Client: The target is a cupin domain-containing protein from a Chloroflexota bacterium.

Target sequence: MTLRRITASAGGALSPSTSSLASEAIRLPAGQRALNRQTSGATALIVAEGEVAIGTLDDNATLTAGEGVLLEANSPYSLVAEMDSLALLFTVPADTAMDDPATH

Starting binder: DEEVSRELTPEEFREVLREIKNPDVIERILRILEEYFEELSSDASPSQRAALRELREVIREVKEALIELKKALA

This is the structural model for those sequences.
């Protein structure tokens, strides 16, 4: 089996709760951090409340309410809340090849 | 750490939008989501199109929230 042509599911690796838009809220009290996060697909991260410093491999930025960033799939990032903050994340699942990591 | 991160239900999203009292903030959120949608939709796979349809519903909710807030401020 040297070369695999893909489907996303070879045996139920796709039972992530619905394979549709992933929507997430991250509430961070002032000074709180969310470290070692990684996107699983293209993601819009939007600050709805407060002020959050985001660090990625390429950039650092401080975001306030109404600001956000677009992140590619598999992008590492970290958040640090400068004040009580709420971030919203919307992820479109990656169009994953058949070798999905569910076998780990 | 995992208690600060939660799945966002449609009801919770509507509550978040209602707490935003500055229409400029909602408008900026809308623009980000529209840019995101346009960027992804040009090359979307069939599985991603389902997520994009859901994203379009998210965008509609933001538009409705913006309209309601502008009416309340008028």
């Amino acid at each position: 089996m040297t070369l695999r042509r893909i489907t996303a599911s070879a045996g139920g690796a796709l039972s992530p709760s619905t394979s549709s838009l992933a929507s997430e809220a991250i509430r961070l009290p002032a000074g709180q951090r969310a470290l070692n996060r990684q996107t699983s697909g293209a993601t819009a991260l939007i600050v709805a409340e407060g002020e959050v410093a985001i660090g990625t491999l390429d950039d650092n930025a401080t975001l306030t309410a109404g600001e956000g960033v677009l992140l590619e799939a598999n992008s590492p990032y970290s958040l640090v809340a400068e004040m009580d903050s709420l971030a919203l994340l919307f992820t479109v699942p990656a169009d994953t090849a058949m070798d999905d990591p569910a076998t780990h | 750490d995992e208690e600060v991160s939660r799945e966002l239900t449609p009801e919770e999203f509507r509550e978040v939008l209602r707490e935003i009292k500055n229409p400029d903030v909602i408008e900026r959120i809308l623009r980000i989501l529209e840019e995101y949608f346009e960027e992804l939709s040009s090359d979307a796979s069939p599985s991603q199109r389902a997520a994009l349809r859901e994203l379009r519903e998210v965008i509609r909710e933001v538009k409705e929230a913006l309209i309601e807030l502008k009416k309340a401020l008028a």

Every structure and binding outcome we discuss is a computational prediction, not a measurement.

Does Val25Ala with Tyr36Lys and Ser47Ala improve recognition of the target?

Consultant: No, predicted recognition is far worse, and no reliable pose emerges. In the starting binder, Tyr36 on the second helix lies against the target's Ala42, Thr43, Ala44, Leu70 and Phe90 and hydrogen-bonds to its backbone. A flexible, charged lysine probably suits that largely nonpolar patch poorly. However, Val25Ala also trims a side chain touching the target's Ala65, and Ser47Ala alters a marginal contact, so the cause is not isolated.

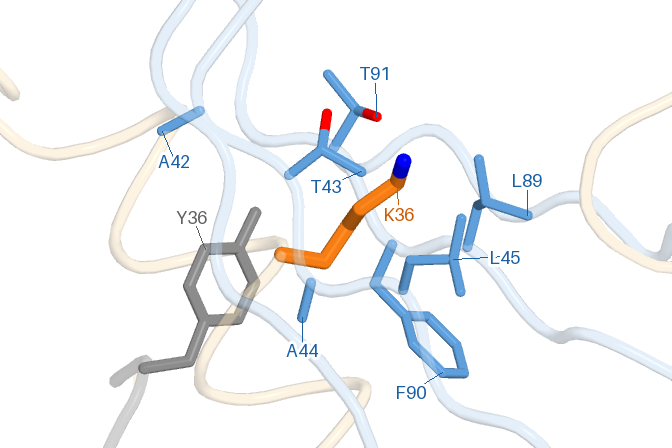
Tyr36Lys laid onto the earlier pose near target Ala42, Ala44 and Phe90, with the old side chain gray, the new one orange and target residues blue. Dashes in these pictures mark polar contacts in a single prediction; the text goes by what most predictions agree on, which may be fewer bonds.

Client: Is a variant with Ser5Val, Arg28Phe and Leu33Val likely to gain or lose affinity?

Consultant: It is likely to lose a great deal, and its placement becomes uncertain. Valine cannot make the side-chain hydrogen bond from binder Ser5 to target Glu24. Phenylalanine puts a rigid ring where Arg28 rests on target Gly66, and Leu33Val shortens a side chain that reaches target Ile46 and Phe90. Any of these could contribute.

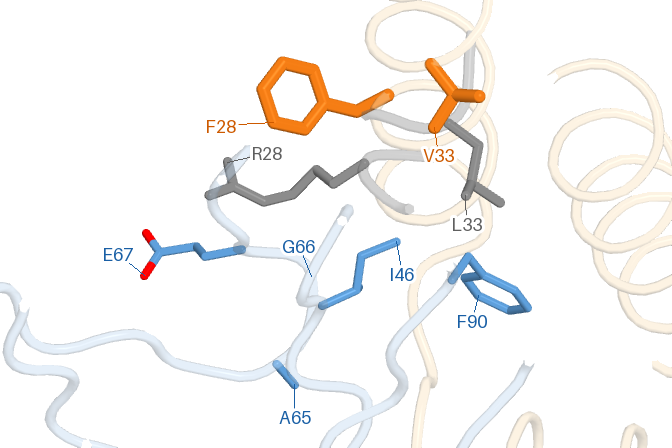
Arg28Phe and Leu33Val laid onto the earlier pose near target Ile46, Gly66 and Phe90.

Client: Could Ile32Val with Leu33Asn cost the binder some of its grip?

Consultant: Yes, the modelled grip loosens sharply, leaving no dependable pose. Both original side chains cover the target's Ile46, with Ile32 also touching Glu67 and Leu33 touching Phe90. Shrinking one and making the other polar probably leaves that hydrophobic surface poorly covered.

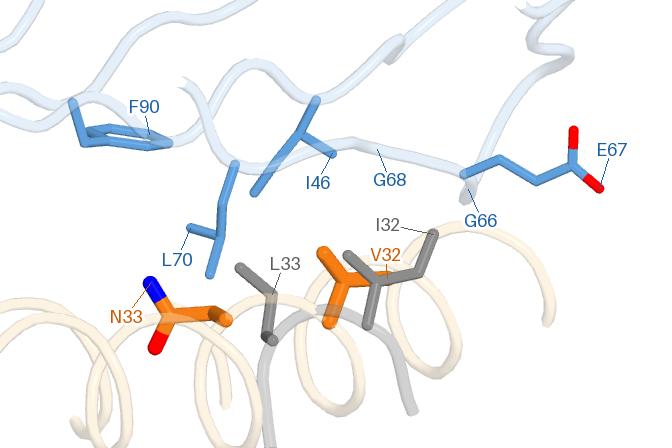
Ile32Val and Leu33Asn beside target Ile46, Glu67 and Phe90.

Client: Are Ser45Gly and Pro46Arg together gain-of-affinity substitutions?

Consultant: Yes, predicted affinity improves, making this the best design so far. Both sit where a binder loop enters the third helix. Ser45 rests against target Asp95, which glycine only grazes, but binder Gln48 now packs there. Pro46 has no consistent contact, while arginine brushes target Asp99. Binder Glu54 loses its hydrogen bond to target Ser20. A positive charge near these aspartates, or a freer backbone, may help, though such light contacts do not settle it.

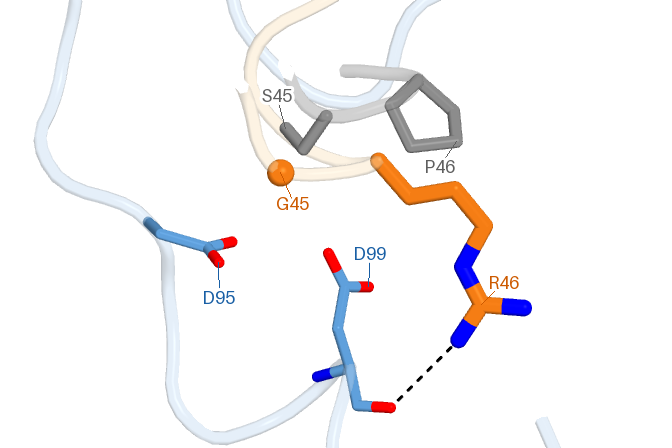
Ser45Gly and Pro46Arg near target Asp95 and Asp99.

Client: Does adding Val4Tyr, Leu40Gln and Ala50Gln weaken the interaction?

Consultant: No, the computed interaction tightens, and this becomes the best design so far, retaining Gly45 and Arg46. In the preceding design, Val4 packs only against target Arg27. Tyrosine extends across Arg27, Leu28, Pro29 and Gln32, with a backbone hydrogen bond to Arg27, and binder Ser5 regains its bond to target Glu24. Gln40 keeps leucine's contact with target Val92 but gives up Ala42, while Gln50 skims target Thr18 and Ser19. The ring's broader coverage is a plausible source of the gain, but it is not tested alone.

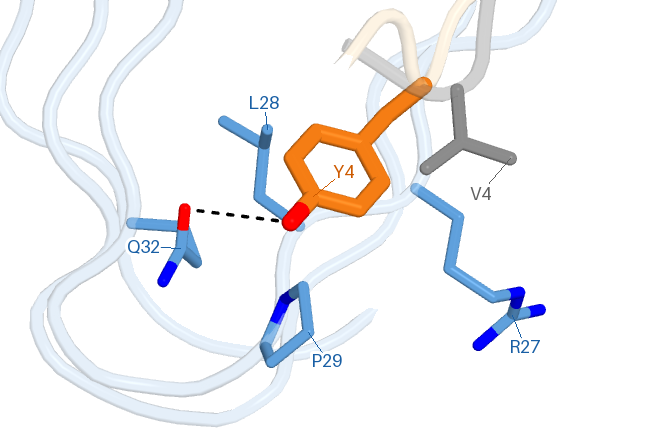
Val4Tyr against target Arg27, Leu28, Pro29 and Gln32.

Client: Do Ser5Arg and Ala51Leu confer better recognition?

Consultant: No, recognition is predicted to fall steeply, with no trustworthy pose. Binder Ala51 nestles against target Ser20, Leu21 and Val92, close enough for a backbone hydrogen bond with Ser19, so leucine may not fit. Arginine could in principle pair with target Glu24, but it is much longer than the serine that bonds there.

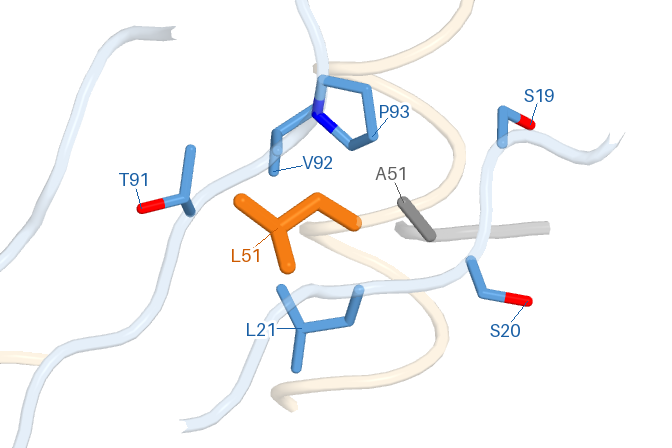
Ala51Leu laid onto the earlier pose near target Ser19, Ser20, Leu21 and Val92.

Client: Assess whether Arg6Glu, Arg46Glu and Leu55Met are likely to gain or lose affinity.

Consultant: They are likely to lose heavily. Binder position 6 keeps its backbone bond to target Ala25, and Met55 adds target Phe90 to leucine's contact with Leu21. But Glu46 loses the light touch on target Asp99, binder Ser47 and Gln48 lose target Asp95, and binder Glu35 leaves target Leu70. Some nonpolar contacts appear elsewhere, evidently without compensating. Two positive-to-negative swaps may be unwelcome against this acidic target.

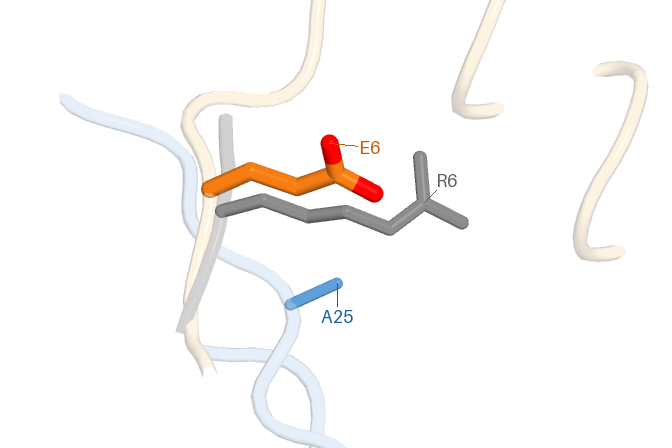
Arg6Glu beside target Ala25.

Client: Could Phe13Leu with Tyr36Phe loosen the binder's grip?

Consultant: No, the predicted grip stays about as before, and the best design so far is unchanged. Phe36 loses the hydrogen bonds to the backbone of target Ala42, Phe90 and Val92 but keeps all of tyrosine's packing, suggesting that the ring matters more than the hydroxyl. On the first helix, Phe13 lies against target Leu88 and Phe90, whereas leucine just reaches Leu88. That loss seems tolerable in this pairing.

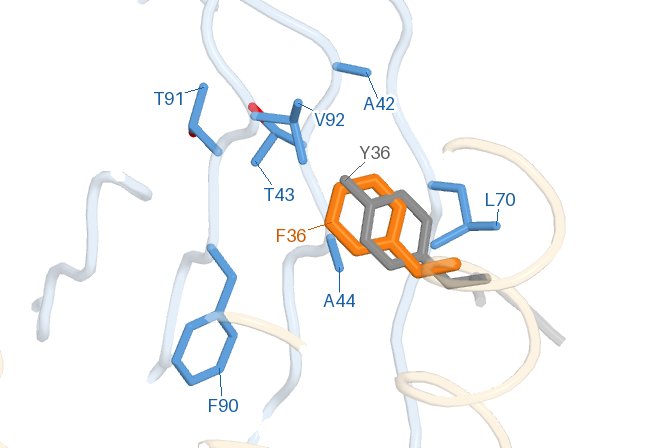
Tyr36Phe among target Ala42, Ala44, Leu70, Phe90 and Val92.

Client: Is Phe13Leu with Val16Ile and Ile29Gly a gain-of-affinity combination?

Consultant: No, it greatly reduces predicted affinity, and the binder finds no convincing position. Since Phe13Leu is tolerated alongside Tyr36Phe, suspicion falls more on the others. Val16Ile adds bulk against target Leu86. Ile29Gly removes a side chain that covers target Ile46, and glycine also tends to destabilize helices.

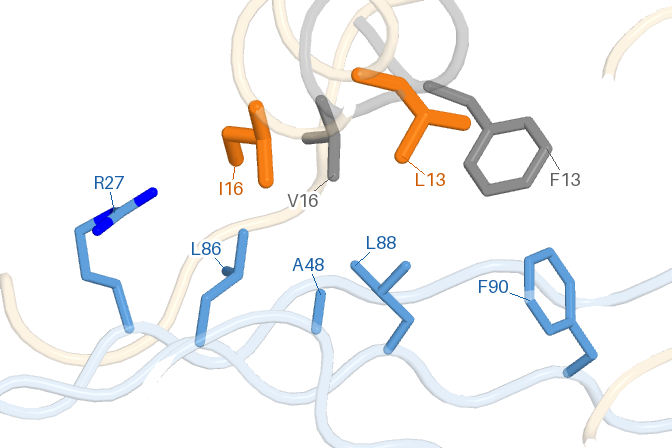
Phe13Leu and Val16Ile laid onto the earlier pose near target Leu86, Leu88 and Phe90.

Client: Do Ile32Glu and Val58Tyr weaken the interaction?

Consultant: Yes, the modelled interaction is far weaker, and the pose is unresolved. Ile32Glu places a negative charge where the binder meets the target's nonpolar Ile46 and acidic Glu67. Val58Tyr puts a large ring where a compact valine meets target Phe90. Repulsion, crowding or both could be responsible.

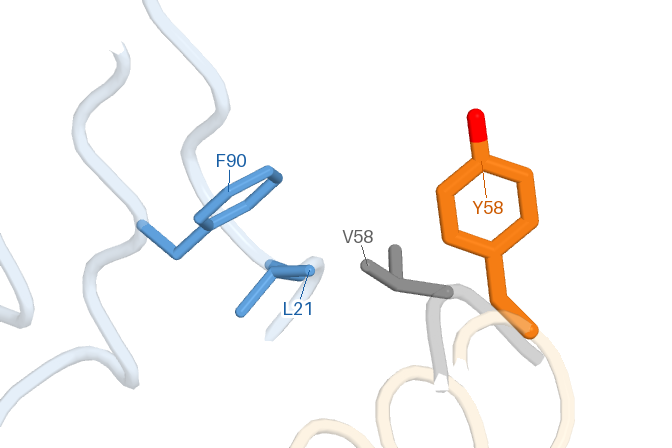
Val58Tyr laid onto the earlier pose near target Leu21 and Phe90.

Client: Does Leu8Pro with Tyr36Phe and Ser42Arg improve recognition?

Consultant: No, predicted recognition worsens. Binder Leu8 makes a backbone hydrogen bond with target Ser23 and packs against Ser23, Glu24, Ala25 and Phe90. Proline, which has no backbone NH, loses that bond along with the Ala25 and Phe90 contacts. Binder Tyr4 also loses its backbone bond to target Arg27. Phe36 again keeps its packing without the hydrogen bonds, and binder position 42 has no lasting contact either way, so proline is the likeliest cause.

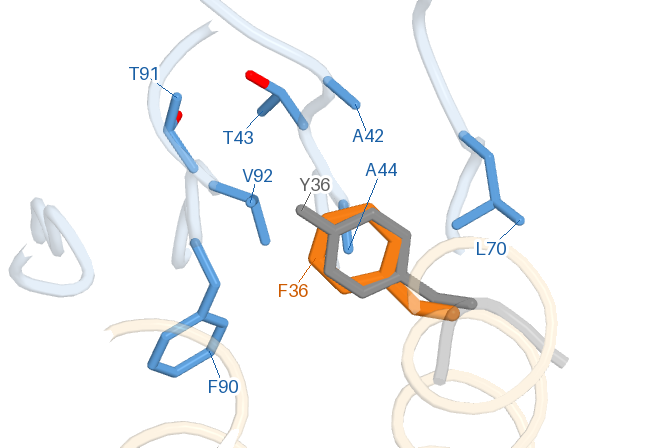
Tyr36Phe near target Thr43, Leu70, Phe90 and Val92.

Client: Would Val25Ser with Gln48Met be likely to gain or lose affinity?

Consultant: It is likely to lose substantially, and no credible pose remains. Binder Gln48 packs against target Val92 and Asp95 and hydrogen-bonds to the backbone of Pro93. Methionine has similar reach but lacks the amide for that bond. Serine, meanwhile, makes the contact with target Ala65 smaller and polar. Their effects cannot be separated.

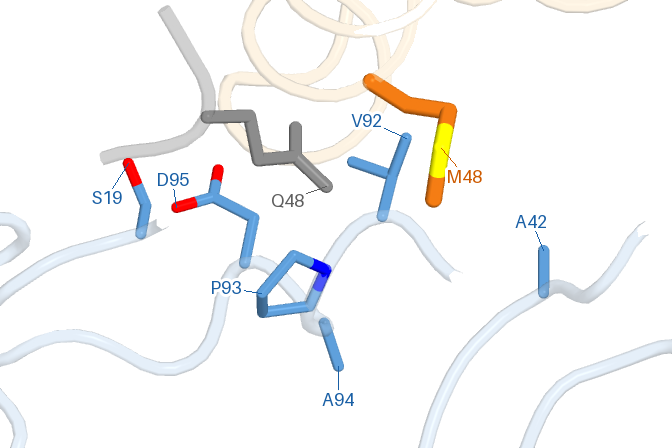
Gln48Met laid onto the earlier pose near target Val92, Pro93 and Asp95.

Client: Could Leu8Tyr, Ile32Leu and Tyr36Gln cost the binder some grip?

Consultant: Yes, the expected grip is much looser, with no well-defined pose. Glutamine can form hydrogen bonds but lacks the flat surface that tyrosine and phenylalanine both lay against target Ala44, Leu70 and Phe90. That fits a preference for a ring at binder position 36. Still, Tyr8 adds bulk near target Ser23 and Ala25, and Leu32 changes the shape presented to target Ile46.

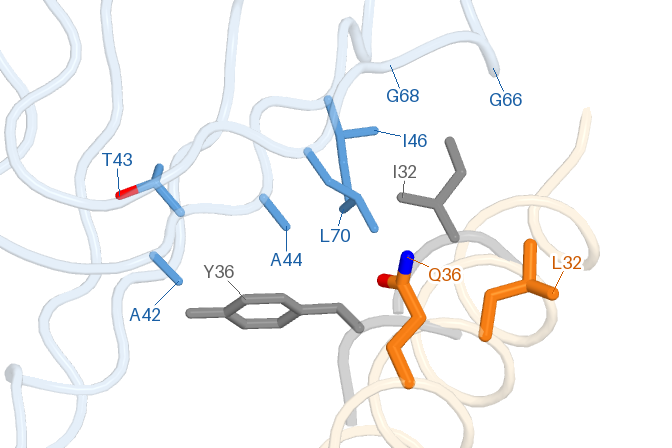
Tyr36Gln and Ile32Leu laid onto the earlier pose near target Ala44, Ile46 and Leu70.

Client: Are Leu8Ile, Phe13Met and Val25Ile gain-of-affinity substitutions?

Consultant: No, together they reduce computed affinity considerably. Ile8 keeps the backbone bond to target Ser23 but no longer reaches Ala25 or Phe90. Met13 keeps target Leu88 and Phe90 and adds Ser23, and Ile25 still meets target Ala65. Elsewhere, binder Val16 leaves target Leu86 and Ala51 loses its bond to Ser19, while binder Glu54 gains contacts with target Ser19 and Ser20. Leucine's shape may matter at position 8, but these modest changes do not fully explain so large a drop.

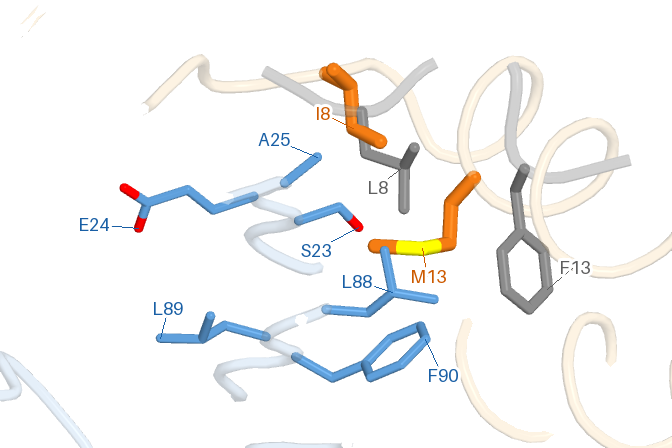
Leu8Ile and Phe13Met near target Ser23, Ala25, Leu88 and Phe90.

Client: Do Leu8Phe, Gln48Asn and Ala51Lys weaken the interaction?

Consultant: Yes, they are predicted to weaken it greatly, and the binder shifts. Phe8 touches target Glu24 and Ala25 but loses Ser23 and Phe90. The shorter Asn48 makes no steady contact, and Lys51 leaves alanine's snug site to graze target Pro93 and Ala94. Binder Tyr4 and Arg6 lose their backbone bonds to the target strand, and new contacts with target Ala25 and Ala48 do not make up for it. Poor fit at any of these sites could displace the binder.

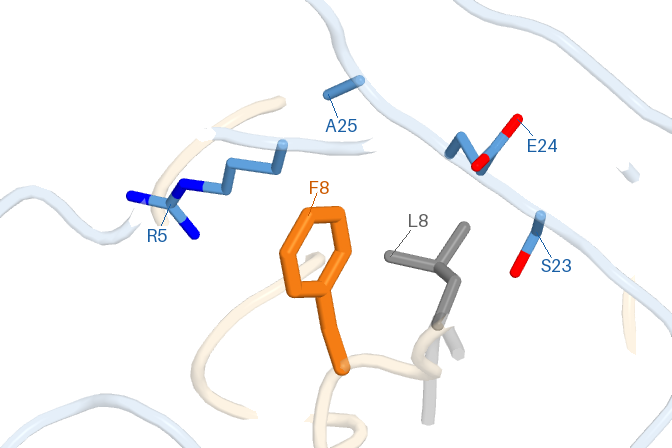
Leu8Phe near target Ser23, Glu24 and Ala25, with the old binder laid onto the new pose.

Client: Does Glu7Gln with Ile20Val and Val25Phe confer improved recognition?

Consultant: No, predicted recognition is much poorer, and the binder cannot be placed reliably. Binder Glu7 and Ile20 only skim target Ser23 and Ala48, respectively, and their substitutions are mild. A ring replacing Val25 against target Ala65 is the more drastic change and may crowd the site, though that remains an inference.

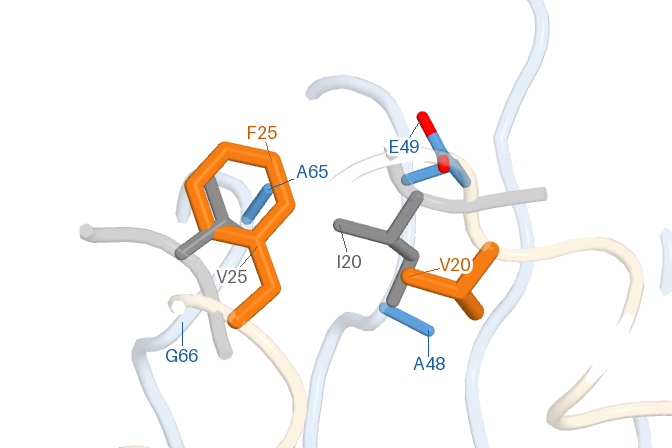
Val25Phe and Ile20Val near target Ala48, Ala65 and Gly66.

Client: Which design is best overall?

Consultant: The one carrying Val4Tyr, Leu40Gln, Ser45Gly, Pro46Arg and Ala50Gln. It is predicted to bind better than the starting design, with a confidently modelled interface.

Final binder: DEEYSRELTPEEFREVLREIKNPDVIERILRILEEYFEEQSSDAGRSQRQALRELREVIREVKEALIELKKALA

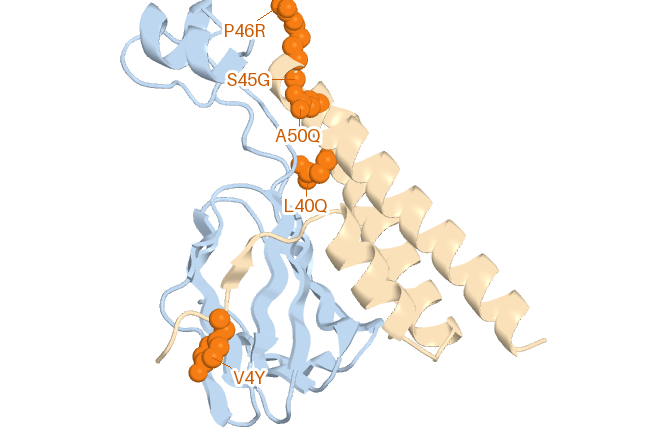
The whole final complex, with the target pale blue, the binder pale orange and side chains that differ from the start as orange spheres.

Client: What does this target want from a binder?

Consultant: The predictions favor a short binder strand and its flanking loops making backbone bonds to target Ser23, Ala25 and Arg27, with tyrosine at binder position 4, serine at 5 and leucine at 8. They favor hydrophobic cover for target Ile46, Leu88 and Phe90 from binder Ile29, Ile32, Leu33, Phe13 and Val58, with compact valines at 16 and 25. Position 13 appears to have some latitude. Position 36 seems to need an aromatic ring, with the hydroxyl optional.

On the third helix, they favor Gln48 reaching the backbone of target Pro93, a small Ala51 beside target Ser20 and Leu21, and the Gly45 and Arg46 pair near the target's aspartates.

They disfavor polar or shortened side chains over the hydrophobic patch, proline at 8, bulk at 51 and added negative charge near acidic target residues. Because every variant combines substitutions, these preferences for individual positions remain inferences.